Designing a minibinder against a Pseudomonadota phosphohydrolase

The target phosphohydrolase, possibly one domain of it: MQIIEDFPQLEAILADWKNTIGKDYNGYRHHLYRMINICFALHPCDEEQQRKVFIAAAFHDIGIWTDHTVDYIPPSIPPALHYLQEHGLQAWAEEISLMIREHHKVRAYTDPSYPLVEQFRQADLVDFSLGAVRFGLDKHFISELKRRFPNAGFHKNLAQLGGKWFLKHPLNPLPMMKW

The starting binder, 64 residues long: GIKELLIRIVFLSIASFLLYVSNVAKDYEDNNDGDGADEKKDEIVDELLQTFFGKLFKWKDKYP

Folding the sequences together gives this model.
Amino acid sequence: MQIIEDFPQLEAILADWKNTIGKDYNGYRHHLYRMINICFALHPCDEEQQRKVFIAAAFHDIGIWTDHTVDYIPPSIPPALHYLQEHGLQAWAEEISLMIREHHKVRAYTDPSYPLVEQFRQADLVDFSLGAVRFGLDKHFISELKRRFPNAGFHKNLAQLGGKWFLKHPLNPLPMMKW
Amino acid sequence: GIKELLIRIVFLSIASFLLYVSNVAKDYEDNNDGDGADEKKDEIVDELLQTFFGKLFKWKDKYP
Repeated sequence: MQIIEDFPQLEAILADWKNTIGKDYNGYRHHLYRMINICFALHPCDEEQQRKVFIAAAFHDIGIWTDHTVDYIPPSIPPALHYLQEHGLQAWAEEISLMIREHHKVRAYTDPSYPLVEQFRQADLVDFSLGAVRFGLDKHFISELKRRFPNAGFHKNLAQLGGKWFLKHPLNPLPMMKW
Repeated sequence: GIKELLIRIVFLSIASFLLYVSNVAKDYEDNNDGDGADEKKDEIVDELLQTFFGKLFKWKDKYP
């Protein structure tokens, strides 16, 4: 069971966003390292698929900091699409948009057109649930990921954001989630 | 329908628990300040959330 501790492609993307994310950068970066390791462990990814995962992961929660909102999925998509256009990757727009849009869907995403969409959703759910959901992954692998990439306040910050949103919007309590 | 109501109850339960976790974390911050406080706060939050999600997904597995 091998954990990958360095994702140079991810780091290159995140470098432009460090100031925007601010004090939450370390927690988000650790979340991404855990999540991407989980994603690659769920099913083998070739180099193209790995690049797609790095891009989708980097941007999937970015709306928290660009728009200061708990309804962060919609504002996370335009920066990802802008990145794709800047790098000549417009052909990936539908797949990356779906990876971001569907990552908090509670039930499985069943369209077979883009297998990475469900794989990415599962990977985020494993980390979001702190390993309570594992999709067959070894619990010791998940525990080791948490040790090497500590939470650094990430889940606490999500709980605080969700709680504050709920107090203001009790009839729409989890706008980033869908069934 | 009944299915839509159950989904709303699940989301309300998650949101209510997140608020509870937020209050626990805030209470800990207000009463603890020093080296290692952030790590212990993370441990408290991790334990609460993992326990809750473990129970939630066992419950979800009982309903299609």

The binder lays two helices against the target. Helix 1 meets a largely nonpolar surface that includes target Val106, Phe166, Pro173, Leu174, Met177 and Trp179. Helix 2 runs past target Leu125, Phe128 and Leu130 and the loop from Asn151 to Gly153.

Every structure and outcome here is a computed prediction, and none comes from an experiment. Each variant carries one replacement and is compared with the template, meaning the best design so far.

1. Q: In p.Phe11Val, valine replaces a ring on binder helix 1 that rests against target Val106, Leu174, Met177 and Lys178. Is predicted binding better, worse or the same? A: Far worse, and the starting design remains the template. The variant cannot be placed reliably on the target, so its contacts are unknown. Valine is also nonpolar, but it is probably too short to span the patch that the ring covers.

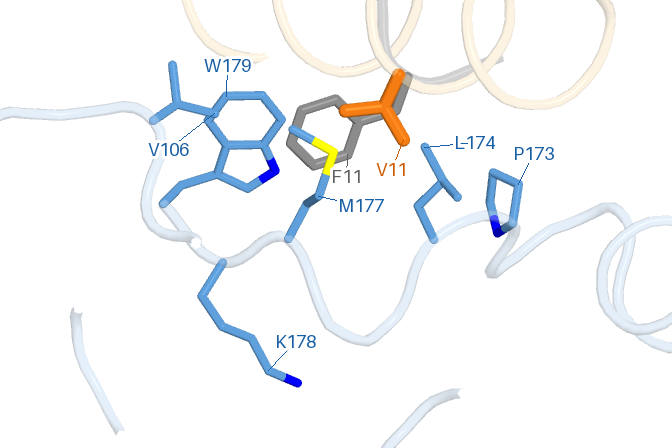
The p.Phe11Val replacement, with the old side chain gray, the new one orange, and target residues including Val106, Leu174 and Met177 blue. Throughout, dashed lines are the polar contacts of just the one model drawn; a bond that most other predictions lack is treated as absent in the text.

2. Q: The p.Asp42Thr variant alters a helix 2 aspartate that touches target Asn151 and hydrogen-bonds to the backbone of Ala152 and Gly153. Is it expected to bind less or more avidly than the template? A: Less avidly, so Asp42 stays. No dependable bound arrangement emerges. A carboxylate is well suited to accepting hydrogen bonds from a loop's backbone, and threonine's lone hydroxyl probably cannot reproduce that hold.

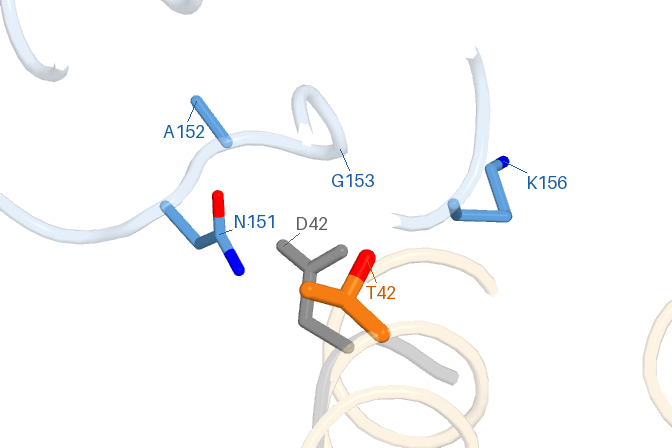
The p.Asp42Thr replacement beside target Asn151, Ala152, Gly153 and Lys156.

3. Q: Binder Leu49, on helix 2, lies against target Leu130 and His155. Is p.Leu49Lys predicted to be a poorer binder than the template? A: Yes, a much poorer one, and it is set aside. The model offers no trustworthy placement for it. A likely cause is the cost of drawing a charged amine out of water into a spot that suits a nonpolar side chain.

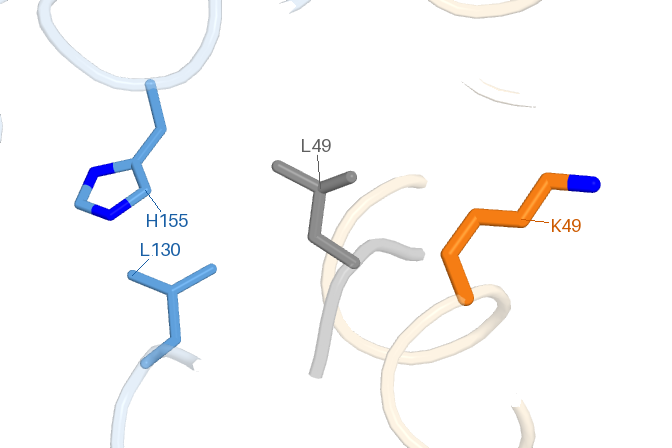
The p.Leu49Lys variant laid onto the template's pose, near target Leu130 and His155.

4. Q: With p.Leu49Phe, an aromatic ring replaces the same leucine next to target Leu130 and His155. Gain, loss or no change in modelled binding? A: A large gain, and this variant becomes the template. Phe49 keeps both neighbours. Elsewhere, binder Val10 and Phe11 now reach target Trp179 and binder Ile14 meets target Met177, while binder Gln50 loses its hydrogen bond to the backbone of target Leu130. The ring may fill the space more completely and seat the binder in a way that also helps helix 1.

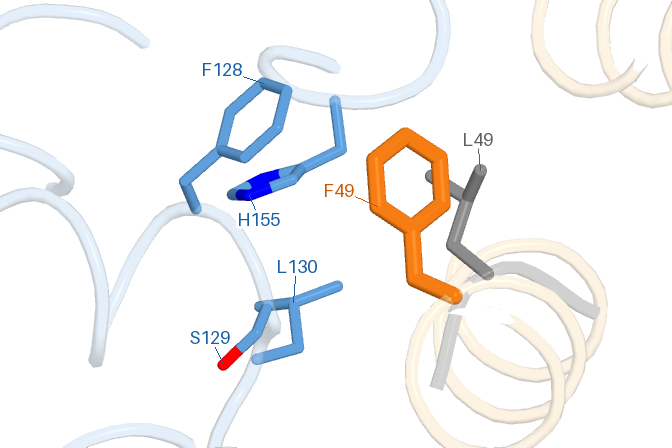
The p.Leu49Phe replacement among target Phe128, Ser129, Leu130 and His155.

5. Q: The p.Asp42Phe variant puts a ring in place of the aspartate bonded to the backbone of target Ala152 and Gly153. Can you tell whether its predicted binding is better, worse or the same? A: Far worse, so the template stands. Phe42 touches target Ala152, Gly153 and Lys156, but the hydrogen bonds and the Asn151 contact are gone. Covering polar backbone groups without offering them a partner is probably costly.

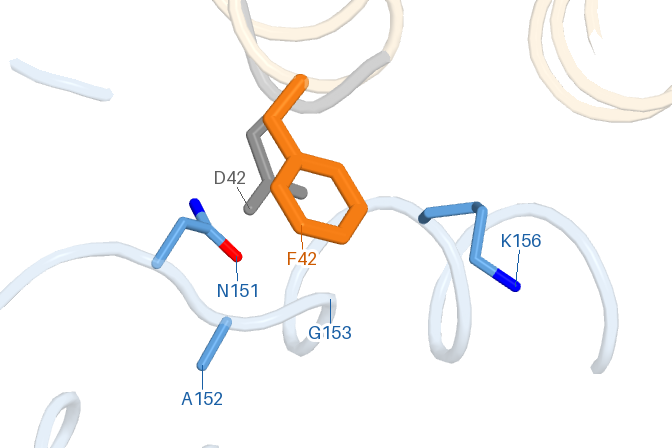
The p.Asp42Phe replacement with target Asn151, Ala152, Gly153 and Lys156.

6. Q: In p.Asp42Tyr, a ring bearing a hydroxyl replaces that aspartate at the target's Asn151 to Gly153 loop. Should we expect it to bind less or more avidly? A: Much less avidly, and it is not kept. Like phenylalanine, Tyr42 leans on target Ala152, Gly153 and Lys156 without the backbone bonds. Its hydroxyl presumably sits too far out to stand in for the carboxylate.

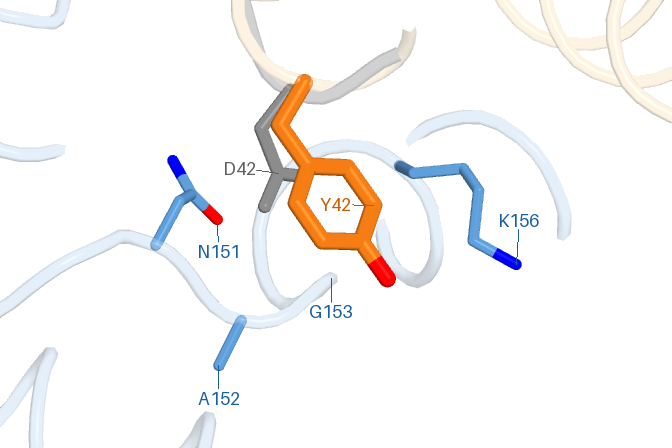
The p.Asp42Tyr replacement next to target Asn151, Ala152, Gly153 and Lys156.

7. Q: The p.Asp42Leu variant trades the aspartate bonded to that target loop for a nonpolar side chain of similar shape. Is it a poorer binder in the prediction? A: Yes, far poorer, and Asp42 again remains. Leu42 touches target Ala152 and Gly153 but cannot hydrogen-bond through its side chain. Since threonine, leucine and both rings all fall short, the position seems to depend on aspartate's chemistry more than on size.

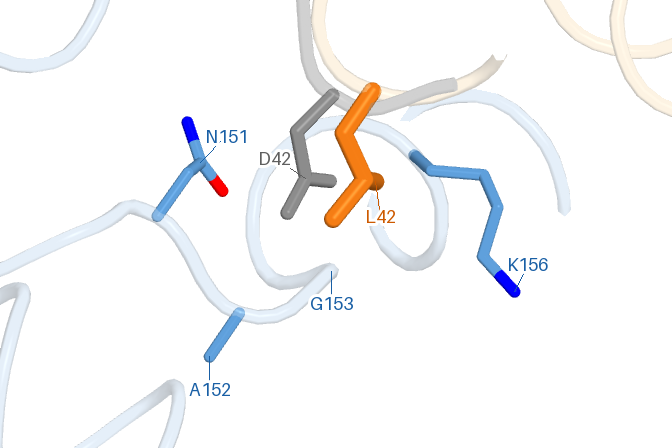
The p.Asp42Leu replacement facing target Asn151, Ala152 and Gly153.

8. Q: Binder Ser16, on helix 1, only grazes target Phe166. Is a gain, a loss or no change predicted from p.Ser16Met? A: Essentially no change, so the template keeps serine. Met16 does settle against Phe166. The position may be too near the rim of the interface for that contact to repay the cost of ordering a flexible side chain.

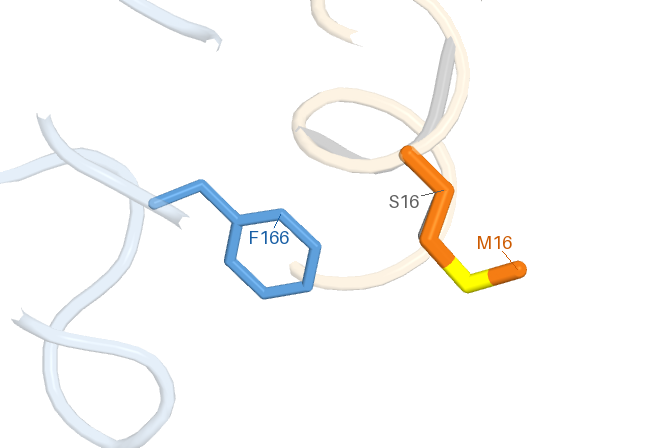
The p.Ser16Met replacement near target Phe166.

9. Q: In p.Ala15Trp, tryptophan replaces a helix 1 alanine in contact with target Phe166, Pro173 and Leu174. Is computed binding better, worse or the same? A: Far worse, and Ala15 is retained. Trp15 hydrogen-bonds to the backbone of target Gly162 and still touches Phe166 and Pro173, but no longer Leu174. Binder Leu19 loses target Phe166 and Leu167, and binder Lys3 is no longer near the like charge of target Arg107. The bulky ring probably wedges the helix out of a close fit, a cost the new bond cannot offset.

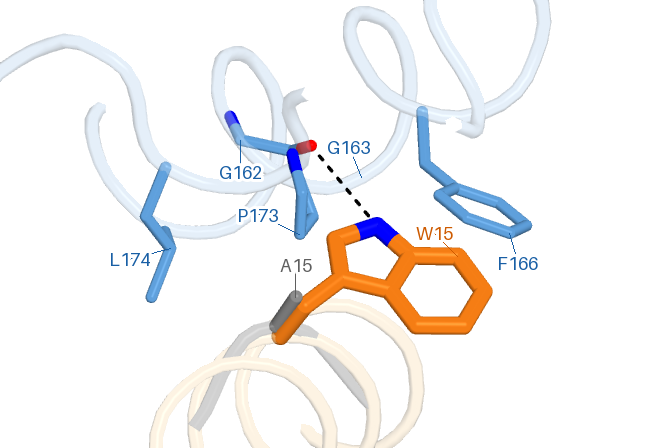
The p.Ala15Trp replacement among target Gly162, Phe166, Pro173 and Leu174.

10. Q: In the template, Val10 on helix 1 touches target Trp179. Is p.Val10Phe modelled to bind less or more avidly? A: More avidly, and Phe10 joins Phe49 in the template. The ring contacts both Val106 and Trp179 of the target. Binder Lys60 also gains target Trp179, while binder Ala15 loses target Leu174. There appears to be room here for a larger side chain to bridge the valine and tryptophan and shield more nonpolar surface from water.

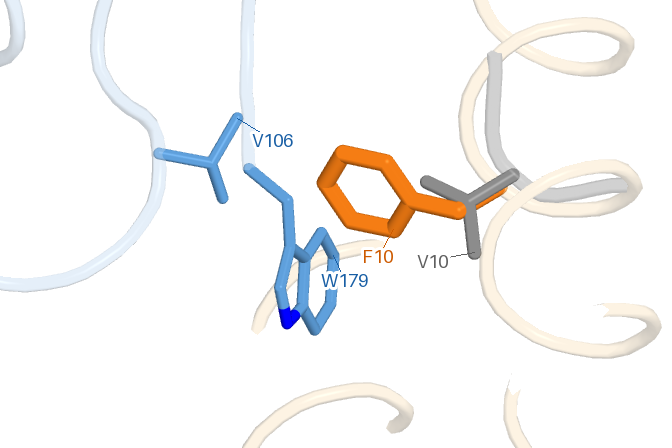
The p.Val10Phe replacement with target Val106 and Trp179.

11. Q: The p.Ile7Val variant shortens a helix 1 side chain that sits against target Trp179. Is it predicted to be a poorer binder than the template? A: No, a roughly equivalent one, and Ile7 stays. Val7 still reaches Trp179, so the extra methyl group seems dispensable. Binder Lys3 also ceases to lie near target Arg107, with no evident net benefit from separating these positive charges.

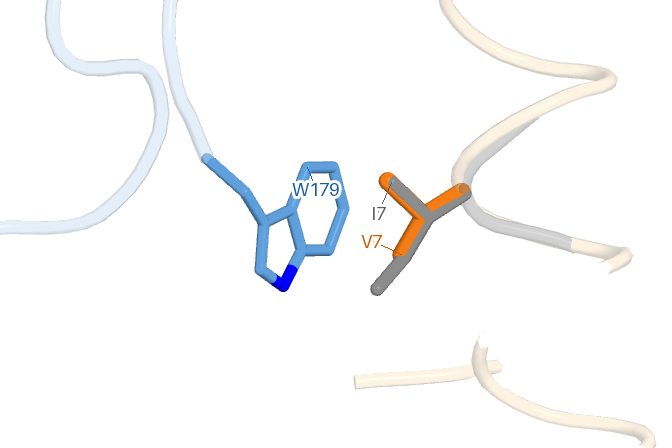
The p.Ile7Val replacement beside target Trp179.

12. Q: Pro64, in the loop at the binder's C terminus, has no consistent contact with the target. Gain, loss or no change in predicted binding from p.Pro64Leu? A: A gain, and Leu64 is carried forward with Phe10 and Phe49. The leucine rests on target Trp179, and binder Leu18 picks up target Gly162. Leucine's longer reach probably lets the tail add to the nonpolar cluster around the tryptophan, although removing proline may also free the backbone.

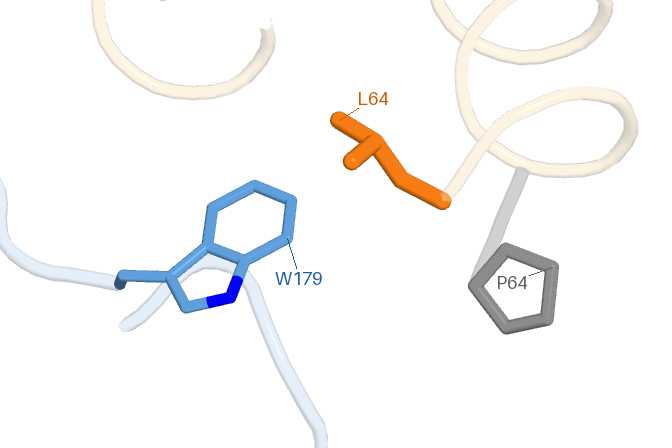
The p.Pro64Leu replacement near target Trp179.

13. Q: With p.Leu19Thr, a smaller, more polar residue replaces a helix 1 leucine that meets target Gly163, Phe166 and Leu167. Is the expected binding better, worse or the same? A: About the same, leaving the template as it is. Thr19 merely brushes Gly163 and Phe166, binder Ala15 loses target Pro173, and binder Leu18 loses target Gly162. The contacts do not explain why these losses cost so little.

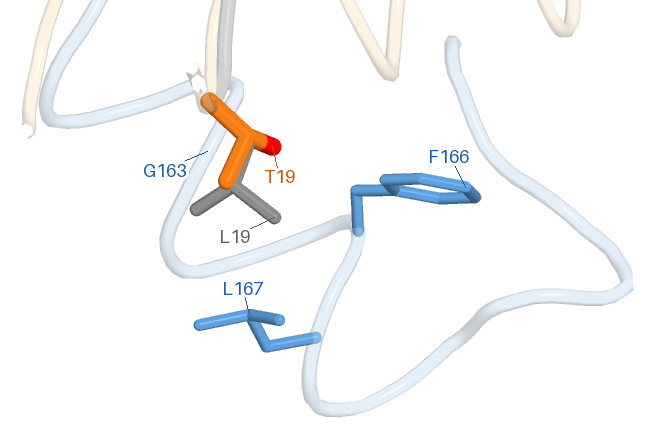
The p.Leu19Thr replacement alongside target Gly163, Phe166 and Leu167.

14. Q: Binder Lys60, on helix 2, lies along target Val106 and Trp179. Is p.Lys60Tyr predicted to bind less or more avidly? A: About equally avidly, so lysine is kept. Tyr60 has the same partners, while binder Phe57 loses touch with target Val106. Lysine's hydrocarbon stem may already supply what the ring would offer.

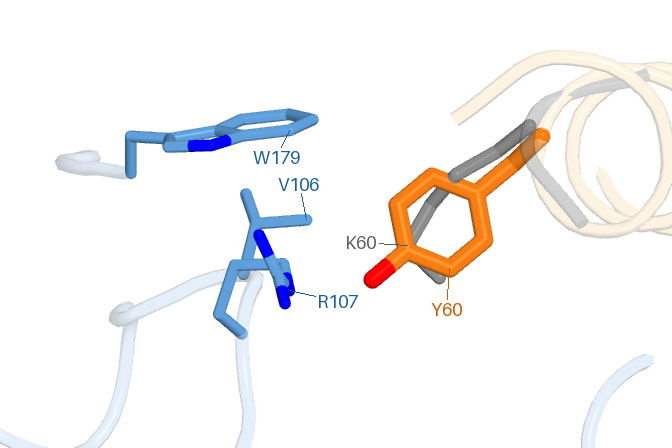
The p.Lys60Tyr replacement with target Val106, Arg107 and Trp179.

15. Q: The p.Leu18Tyr variant enlarges a helix 1 residue that adjoins target Ala159 and Gly162. Is it a poorer binder in the model? A: No, a comparable one, and Leu18 remains. Tyr18 keeps those neighbours and adds target Phe128 and Leu174, but binder Leu19 parts from target Phe166. The gains may be offset by the adjustment needed to fit the ring.

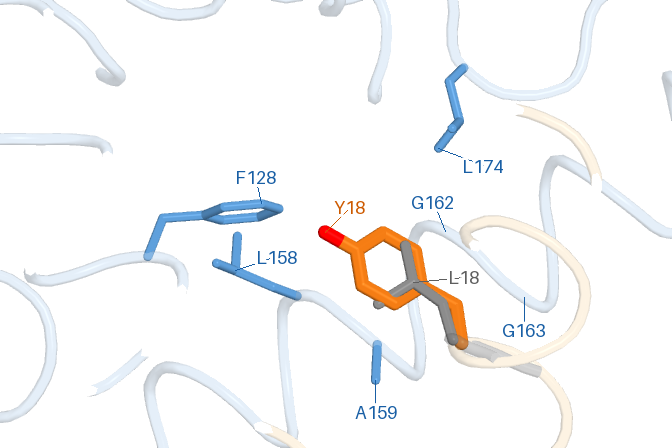
The p.Leu18Tyr replacement among target Phe128, Ala159, Gly162 and Leu174.

The best design overall carries p.Val10Phe, p.Leu49Phe and p.Pro64Leu: GIKELLIRIFFLSIASFLLYVSNVAKDYEDNNDGDGADEKKDEIVDELFQTFFGKLFKWKDKYL

It is predicted to bind far better than the starting design, and its interface is modelled with confidence.

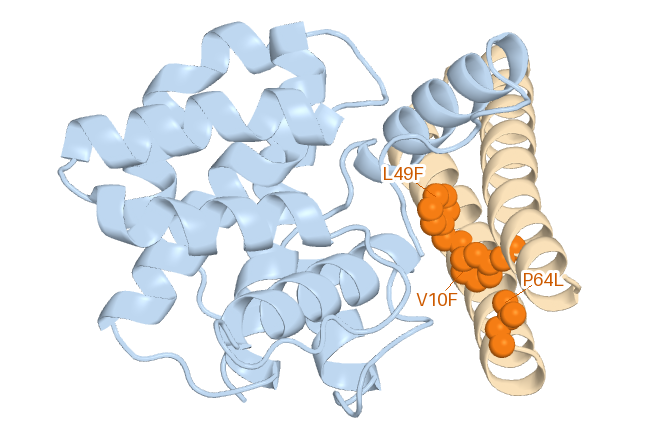
The whole final complex, with the target pale blue, the binder pale orange and the side chains that differ from the start as orange spheres.

For this target, the predictions favor broad nonpolar contact together with a precise polar anchor. On binder helix 2, they favor phenylalanine at position 49, against target Leu130 and His155, and aspartate at 42, bonded to the backbone of target Ala152 and Gly153. Around target Trp179, they favor phenylalanines at binder positions 10 and 11 and leucine at 64. Alanine is preferred to tryptophan at binder position 15, facing target Phe166 and Pro173.

Binder positions 7, 16, 18, 19 and 60 each tolerate the one replacement tried, without a predicted gain. The changes to avoid, by these predictions, are shrinking Phe11, crowding position 15, putting a positive charge at 49 and giving up the hydrogen bonds of Asp42.